Mutations in a minibinder against a DUF2325 protein

The target is a bacterial DUF2325 domain-containing protein.

Target sequence: MCIALIGGMDRLGKHYLEEAQRAGVKLQFFSTSENNIAAKLKKADAMVIFTNKVSHRVKIEAMQVAKANNIPVLMEHACGVCTFRNCLQCLANNCH

Starting binder: SKKMEKENRISLEYFERMLRMMIKNVPKKLPALKKRLRAMLKELRKLVEAAIAESKANKATDREMDDKVYEVLFDMYDKINKAIEAAQ

Co-folded model of the target and the binder:
Amino acid sequence: MCIALIGGMDRLGKHYLEEAQRAGVKLQFFSTSENNIAAKLKKADAMVIFTNKVSHRVKIEAMQVAKANNIPVLMEHACGVCTFRNCLQCLANNCH
Amino acid sequence: SKKMEKENRISLEYFERMLRMMIKNVPKKLPALKKRLRAMLKELRKLVEAAIAESKANKATDREMDDKVYEVLFDMYDKINKAIEAAQ
């Protein structure tokens, strides 16, 4: 399962990757400064957007990409490692 | 433009599917909450159409209209998600 994570704290990037690895999930992390997600996104089965730590323009671009590719989106206000772990559990339990 | 209005309706349908799934996942023991959230979701189309109409009246660019429509969509998502979170 491949998941795109949009936003969150850049300093937590390693921790997000470790949580994905523990869950057996391939993670593509787009930090808060990333742009042109449409050109950079590899195939993803789901997208997580941390709305508290993402620019408005990046959030809209991410949703446009998800819409164009029929990628289910999970949005959360909090962006901690525990929040991300819960997102992975939700996606694994078919919270689609 | 006419193309942008079509894209906004596609965006609306996408959000409606996502929000229906979120409401479906609300526990069955909370039927009053599910009913209230479904009523909120039913208003989303009217809110999006109002945003489009206002943008046209203000002669908004396609980008300004798209931004306004997404603002409405994100606001509804946030309200529904917070209501679900508060019930847990």

Every structure and binding outcome here is predicted, and none has been measured.

Problem. What does tyrosine in place of Phe74, in the binder's third helix, do?

Solution. It is predicted to be harmful, so phenylalanine stays. Neither design can be placed reliably on the target, so contacts cannot say why.

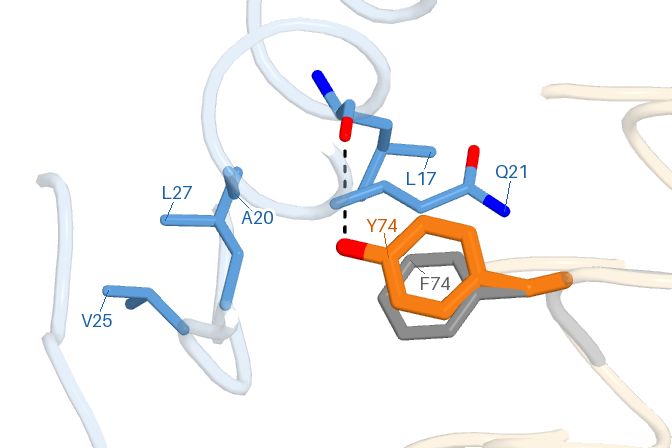
Tyrosine (orange) in place of Phe74 (gray), with target residues including Leu17, Gln21 and Leu27 in blue. Here and below, any dashes link polar atoms that lie close in one sampled model; the text counts only contacts that most of the models share.

Problem. What about lysine in place of Glu85, near that helix's end?

Solution. The mutation is predicted to be helpful and is kept. The binder, previously without a reliable placement, now forms a salt bridge from Lys85 to target Glu76. Glutamate presumably repelled that acid.

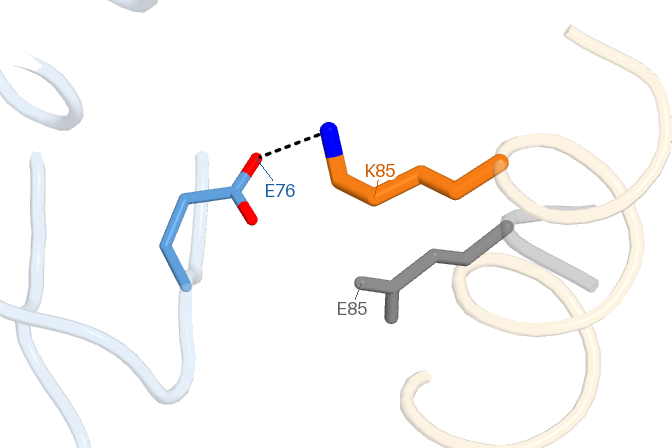
Lysine in place of Glu85, with target Glu76.

Problem. How does lysine in place of Glu71, also in the third helix, fare?

Solution. Predicted to be very helpful, this mutant becomes the best design so far. Glu71 had no consistent partner, and Lys71 only grazes target His56. However, binder Asp67 and Phe74 gain contacts with His56, while binder Ile10 loses its packing against target Lys67. The benefit may be indirect.

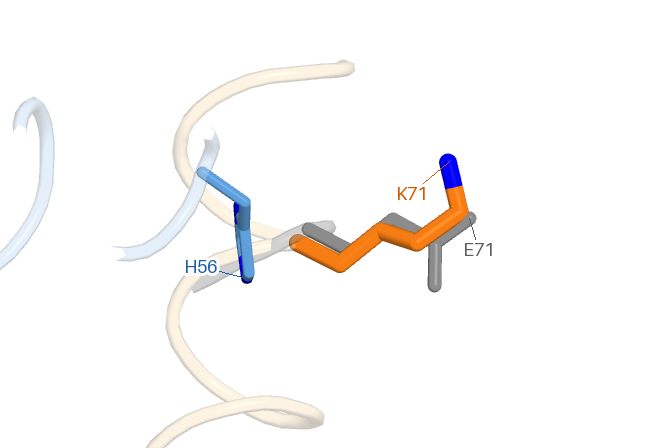
Lysine in place of Glu71, with target His56.

Problem. With both lysines present, what does tyrosine in place of Phe74 do?

Solution. Here it is predicted to be very harmful. Phe74 nestles among target His56, Lys59, Ile60, Met63 and Met75, whereas the mutant has no reliable placement. This largely nonpolar pocket probably accommodates a hydroxyl poorly.

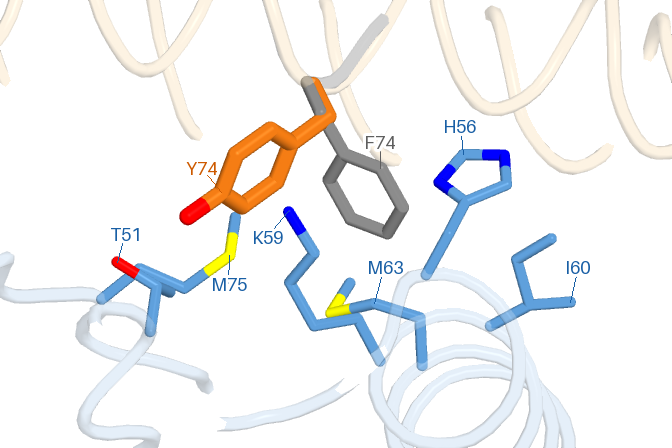
Tyrosine in place of Phe74, with target His56, Ile60, Met63 and Met75.

Problem. In the binder's first helix, what follows from serine in place of Met18?

Solution. The prediction is very harmful. Met18 rests against target Val73, and with serine the docking becomes uncertain. A short polar side chain likely cannot supply that hydrophobic contact.

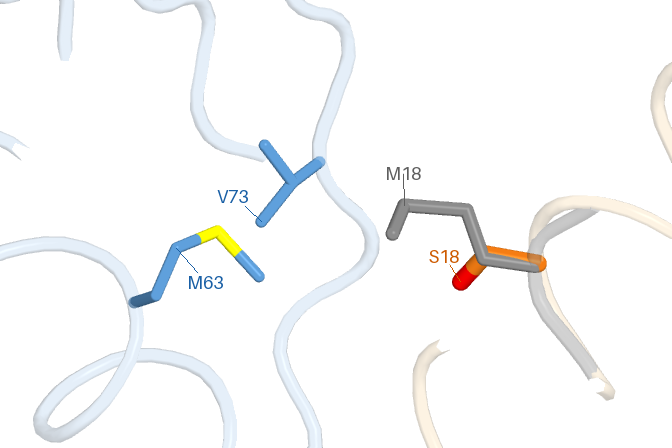
Serine in place of Met18, with target Met63 and Val73.

Problem. And glutamine in place of Ser11, in the same helix?

Solution. This is also predicted to be very harmful. Ser11 hydrogen-bonds to target Lys67, while the mutant yields no dependable complex. Glutamine can form hydrogen bonds too, so its length is the likelier trouble.

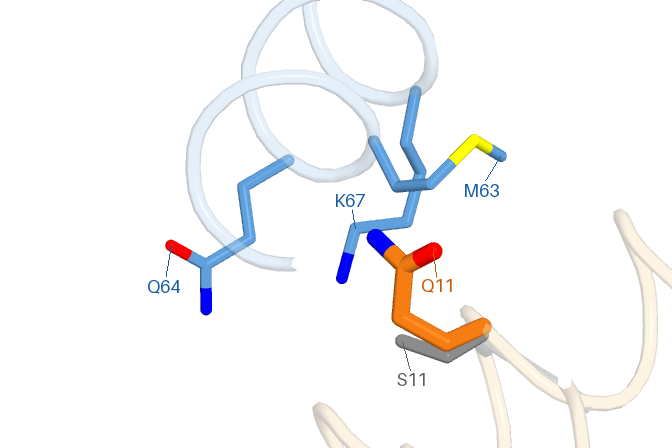
Glutamine in place of Ser11, with target Met63, Gln64 and Lys67.

Problem. Next door, what does valine in place of Ile10 do?

Solution. It is predicted to be harmless but brings no gain, so isoleucine stays. Both only brush target Lys67, which may explain why one carbon matters little.

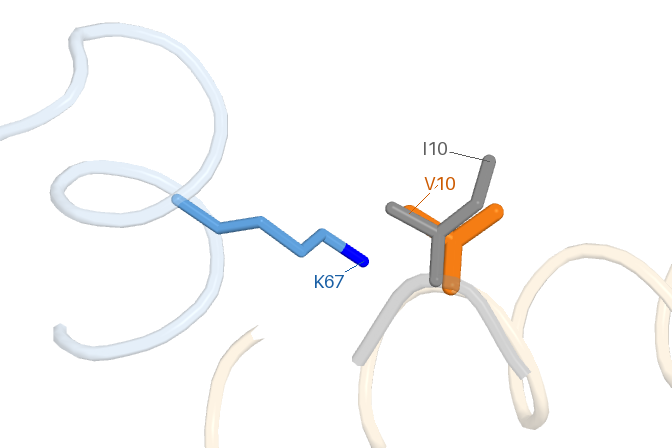
Valine in place of Ile10, with target Lys67.

Problem. Back in the third helix, what about glutamine in place of Asp67?

Solution. A very harmful effect is predicted. Asp67 lies against target His56 and shares a backbone hydrogen bond with it. With glutamine the binder's position is unresolved, suggesting that aspartate's compactness or charge matters.

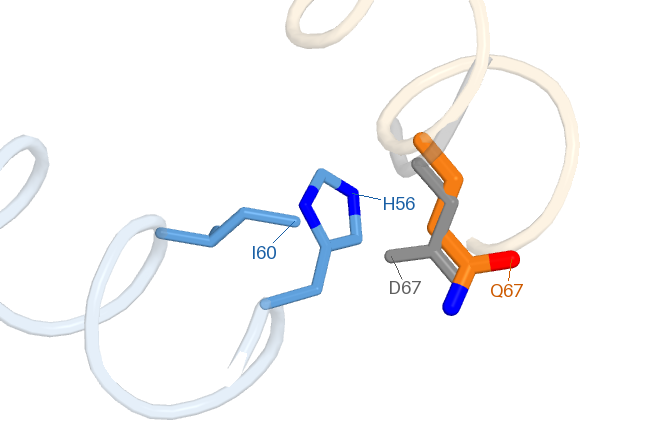
Glutamine in place of Asp67, with target His56 and Ile60.

Problem. How does the first helix take tryptophan in place of Ser11?

Solution. The mutation is predicted to be very harmful. Serine's hydrogen bond to target Lys67 goes, and no convincing complex remains. The double ring probably crowds the facing target helix.

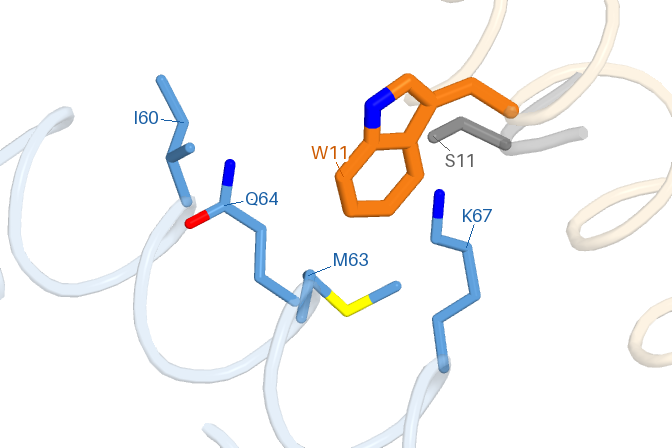
Tryptophan in place of Ser11, with target Ile60, Met63, Gln64 and Lys67.

Problem. What about aspartate in place of Ser11?

Solution. It is predicted to be harmful, even though the hydrogen bond to target Lys67 becomes a salt bridge. Stripping water from a charged group in a snug spot may cost more than the pairing returns.

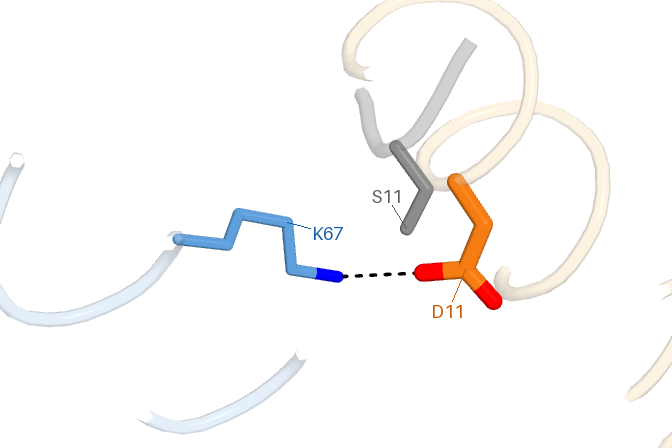
Aspartate in place of Ser11, with target Lys67.

Problem. One turn along, what happens with alanine in place of Tyr14?

Solution. This is predicted to be very harmful. Tyr14 presses against target Met63 and Lys67 and hydrogen-bonds to the backbone of target Ile71. A methyl group can replace neither ring nor hydroxyl, presumably why the mutant docks unreliably.

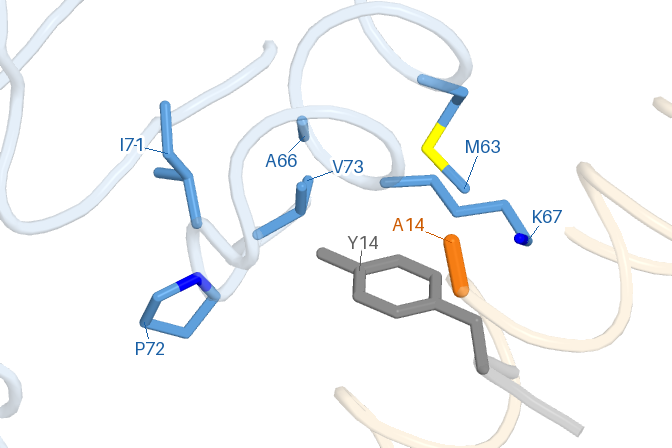
Alanine in place of Tyr14, with target Met63, Lys67 and Ile71.

Problem. What does tyrosine in place of Ser11 do?

Solution. The prediction is very harmful. The binder sits differently, with Tyr11 against target Cys2, Lys26, Gln28 and Lys42 instead of serine's partner, Lys67. The ring probably does not fit the original arrangement.

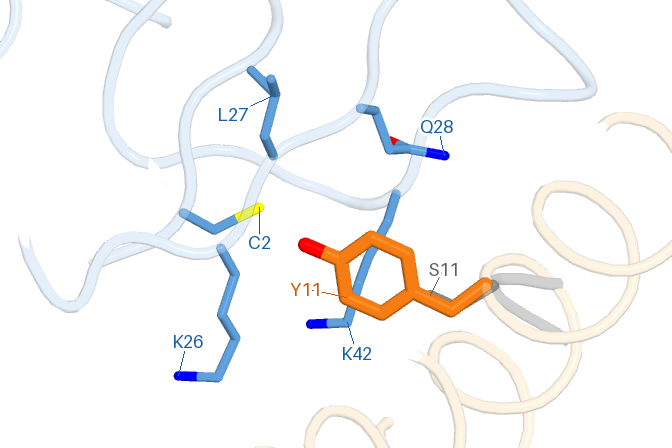
Tyrosine in place of Ser11, with target Cys2, Lys26, Gln28 and Lys42.

Problem. In the third helix, how does asparagine in place of Tyr70 fare?

Solution. It is predicted to be very harmful. Tyr70 covers target Ile60, Met63 and Gln64, and the mutant's placement is uncertain. Asparagine seems too small and polar for this mostly greasy surface.

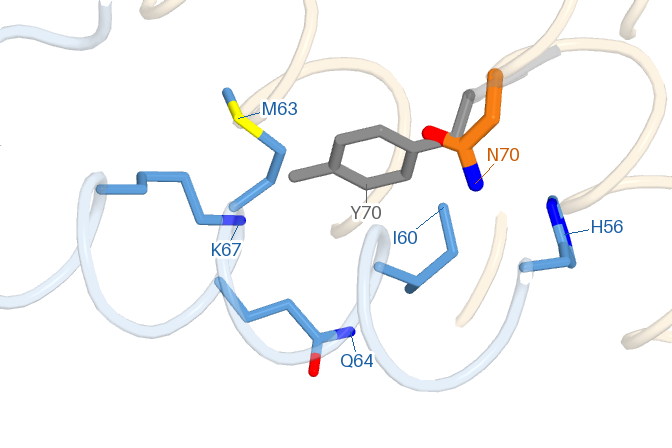
Asparagine in place of Tyr70, with target Ile60, Met63 and Gln64.

Problem. What about tryptophan in place of Asn25, in the first helix?

Solution. This mutation is predicted to be harmful. Asparagine scarcely reaches target Asn94, whereas tryptophan packs against it. The added contact does not explain the setback.

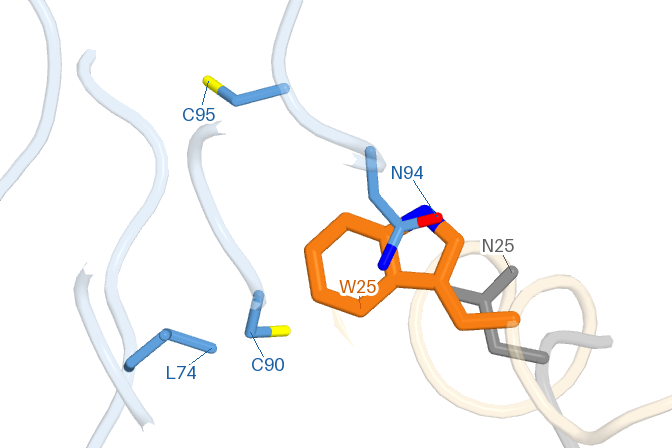
Tryptophan in place of Asn25, with target Leu74, Cys90, Asn94 and Cys95.

Problem. What follows from glutamine in place of Asp66, in the third helix?

Solution. It is predicted to be helpful and is carried forward. Asp66 only skims target Ile60 and Gln64. Gln66 leans on Ile60 and hydrogen-bonds to target Arg57, which binder Arg63 now also contacts. Glutamine's longer reach plausibly allows this.

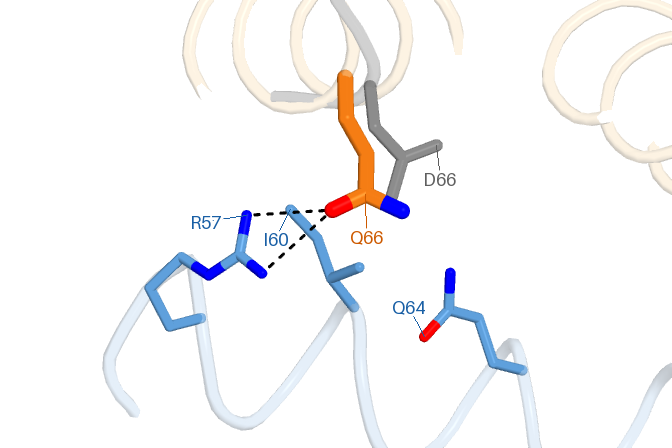
Glutamine in place of Asp66, with target Arg57, Ile60 and Gln64.

Problem. And glycine in place of Asn25, in the first helix?

Solution. Predicted to be harmless, it roughly ties the best design so far and is not kept. The faint contact with target Asn94 disappears, and apparently contributed little.

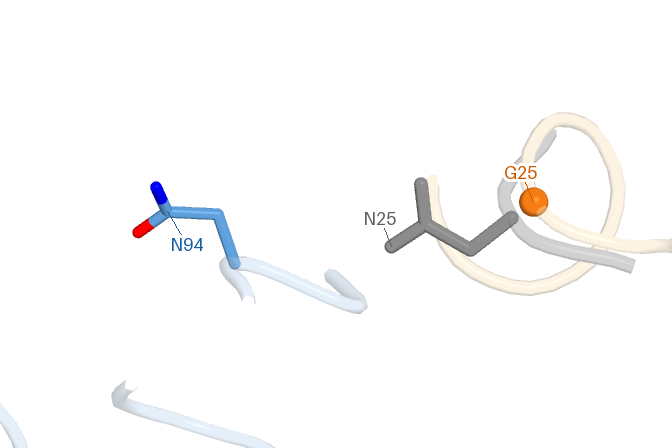
Glycine in place of Asn25, with target Asn94.

The best design overall carries Gln66, Lys71 and Lys85 and is predicted to be far better than the start.

Its sequence: SKKMEKENRISLEYFERMLRMMIKNVPKKLPALKKRLRAMLKELRKLVEAAIAESKANKATDREMQDKVYKVLFDMYDKINKAIKAAQ

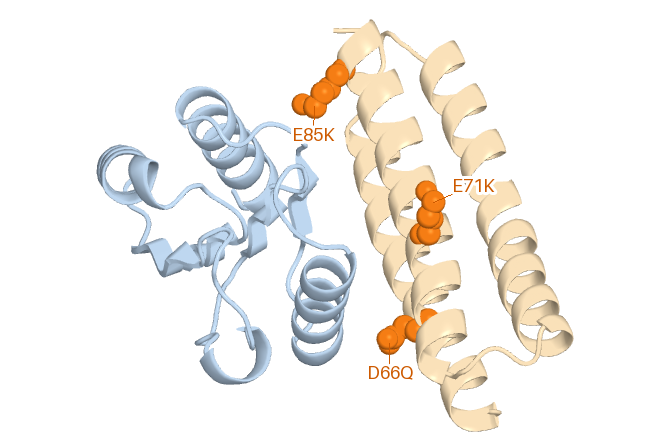
The whole final complex, with the target pale blue, the binder pale orange and the side chains changed from the start as orange spheres.

What does this target want? The predictions favor aromatic and hydrophobic side chains over target Ile60, Met63, Val73 and Met75, supplied by binder Tyr14, Phe15 and Met18 in the first helix and Tyr70, Phe74 and Tyr77 in the third. Phe15 and Tyr77 are supported by modelled contacts alone, since no mutant tests them.

Around that core, they favor polar residues of suitable size and charge: small, neutral Ser11 for target Lys67, Asp67 for target His56 and Arg57, the longer Gln66 for target Arg57, and positive Lys85 for target Glu76. Lysine is also preferred to glutamate at binder position 71, despite little direct contact.

They disfavor bulk or negative charge at binder position 11, smaller replacements for Tyr14, Met18 and Tyr70, a hydroxyl on Phe74, and glutamine at 67. The binder's edge is more forgiving, accepting valine at 10 and glycine, though not tryptophan, at 25.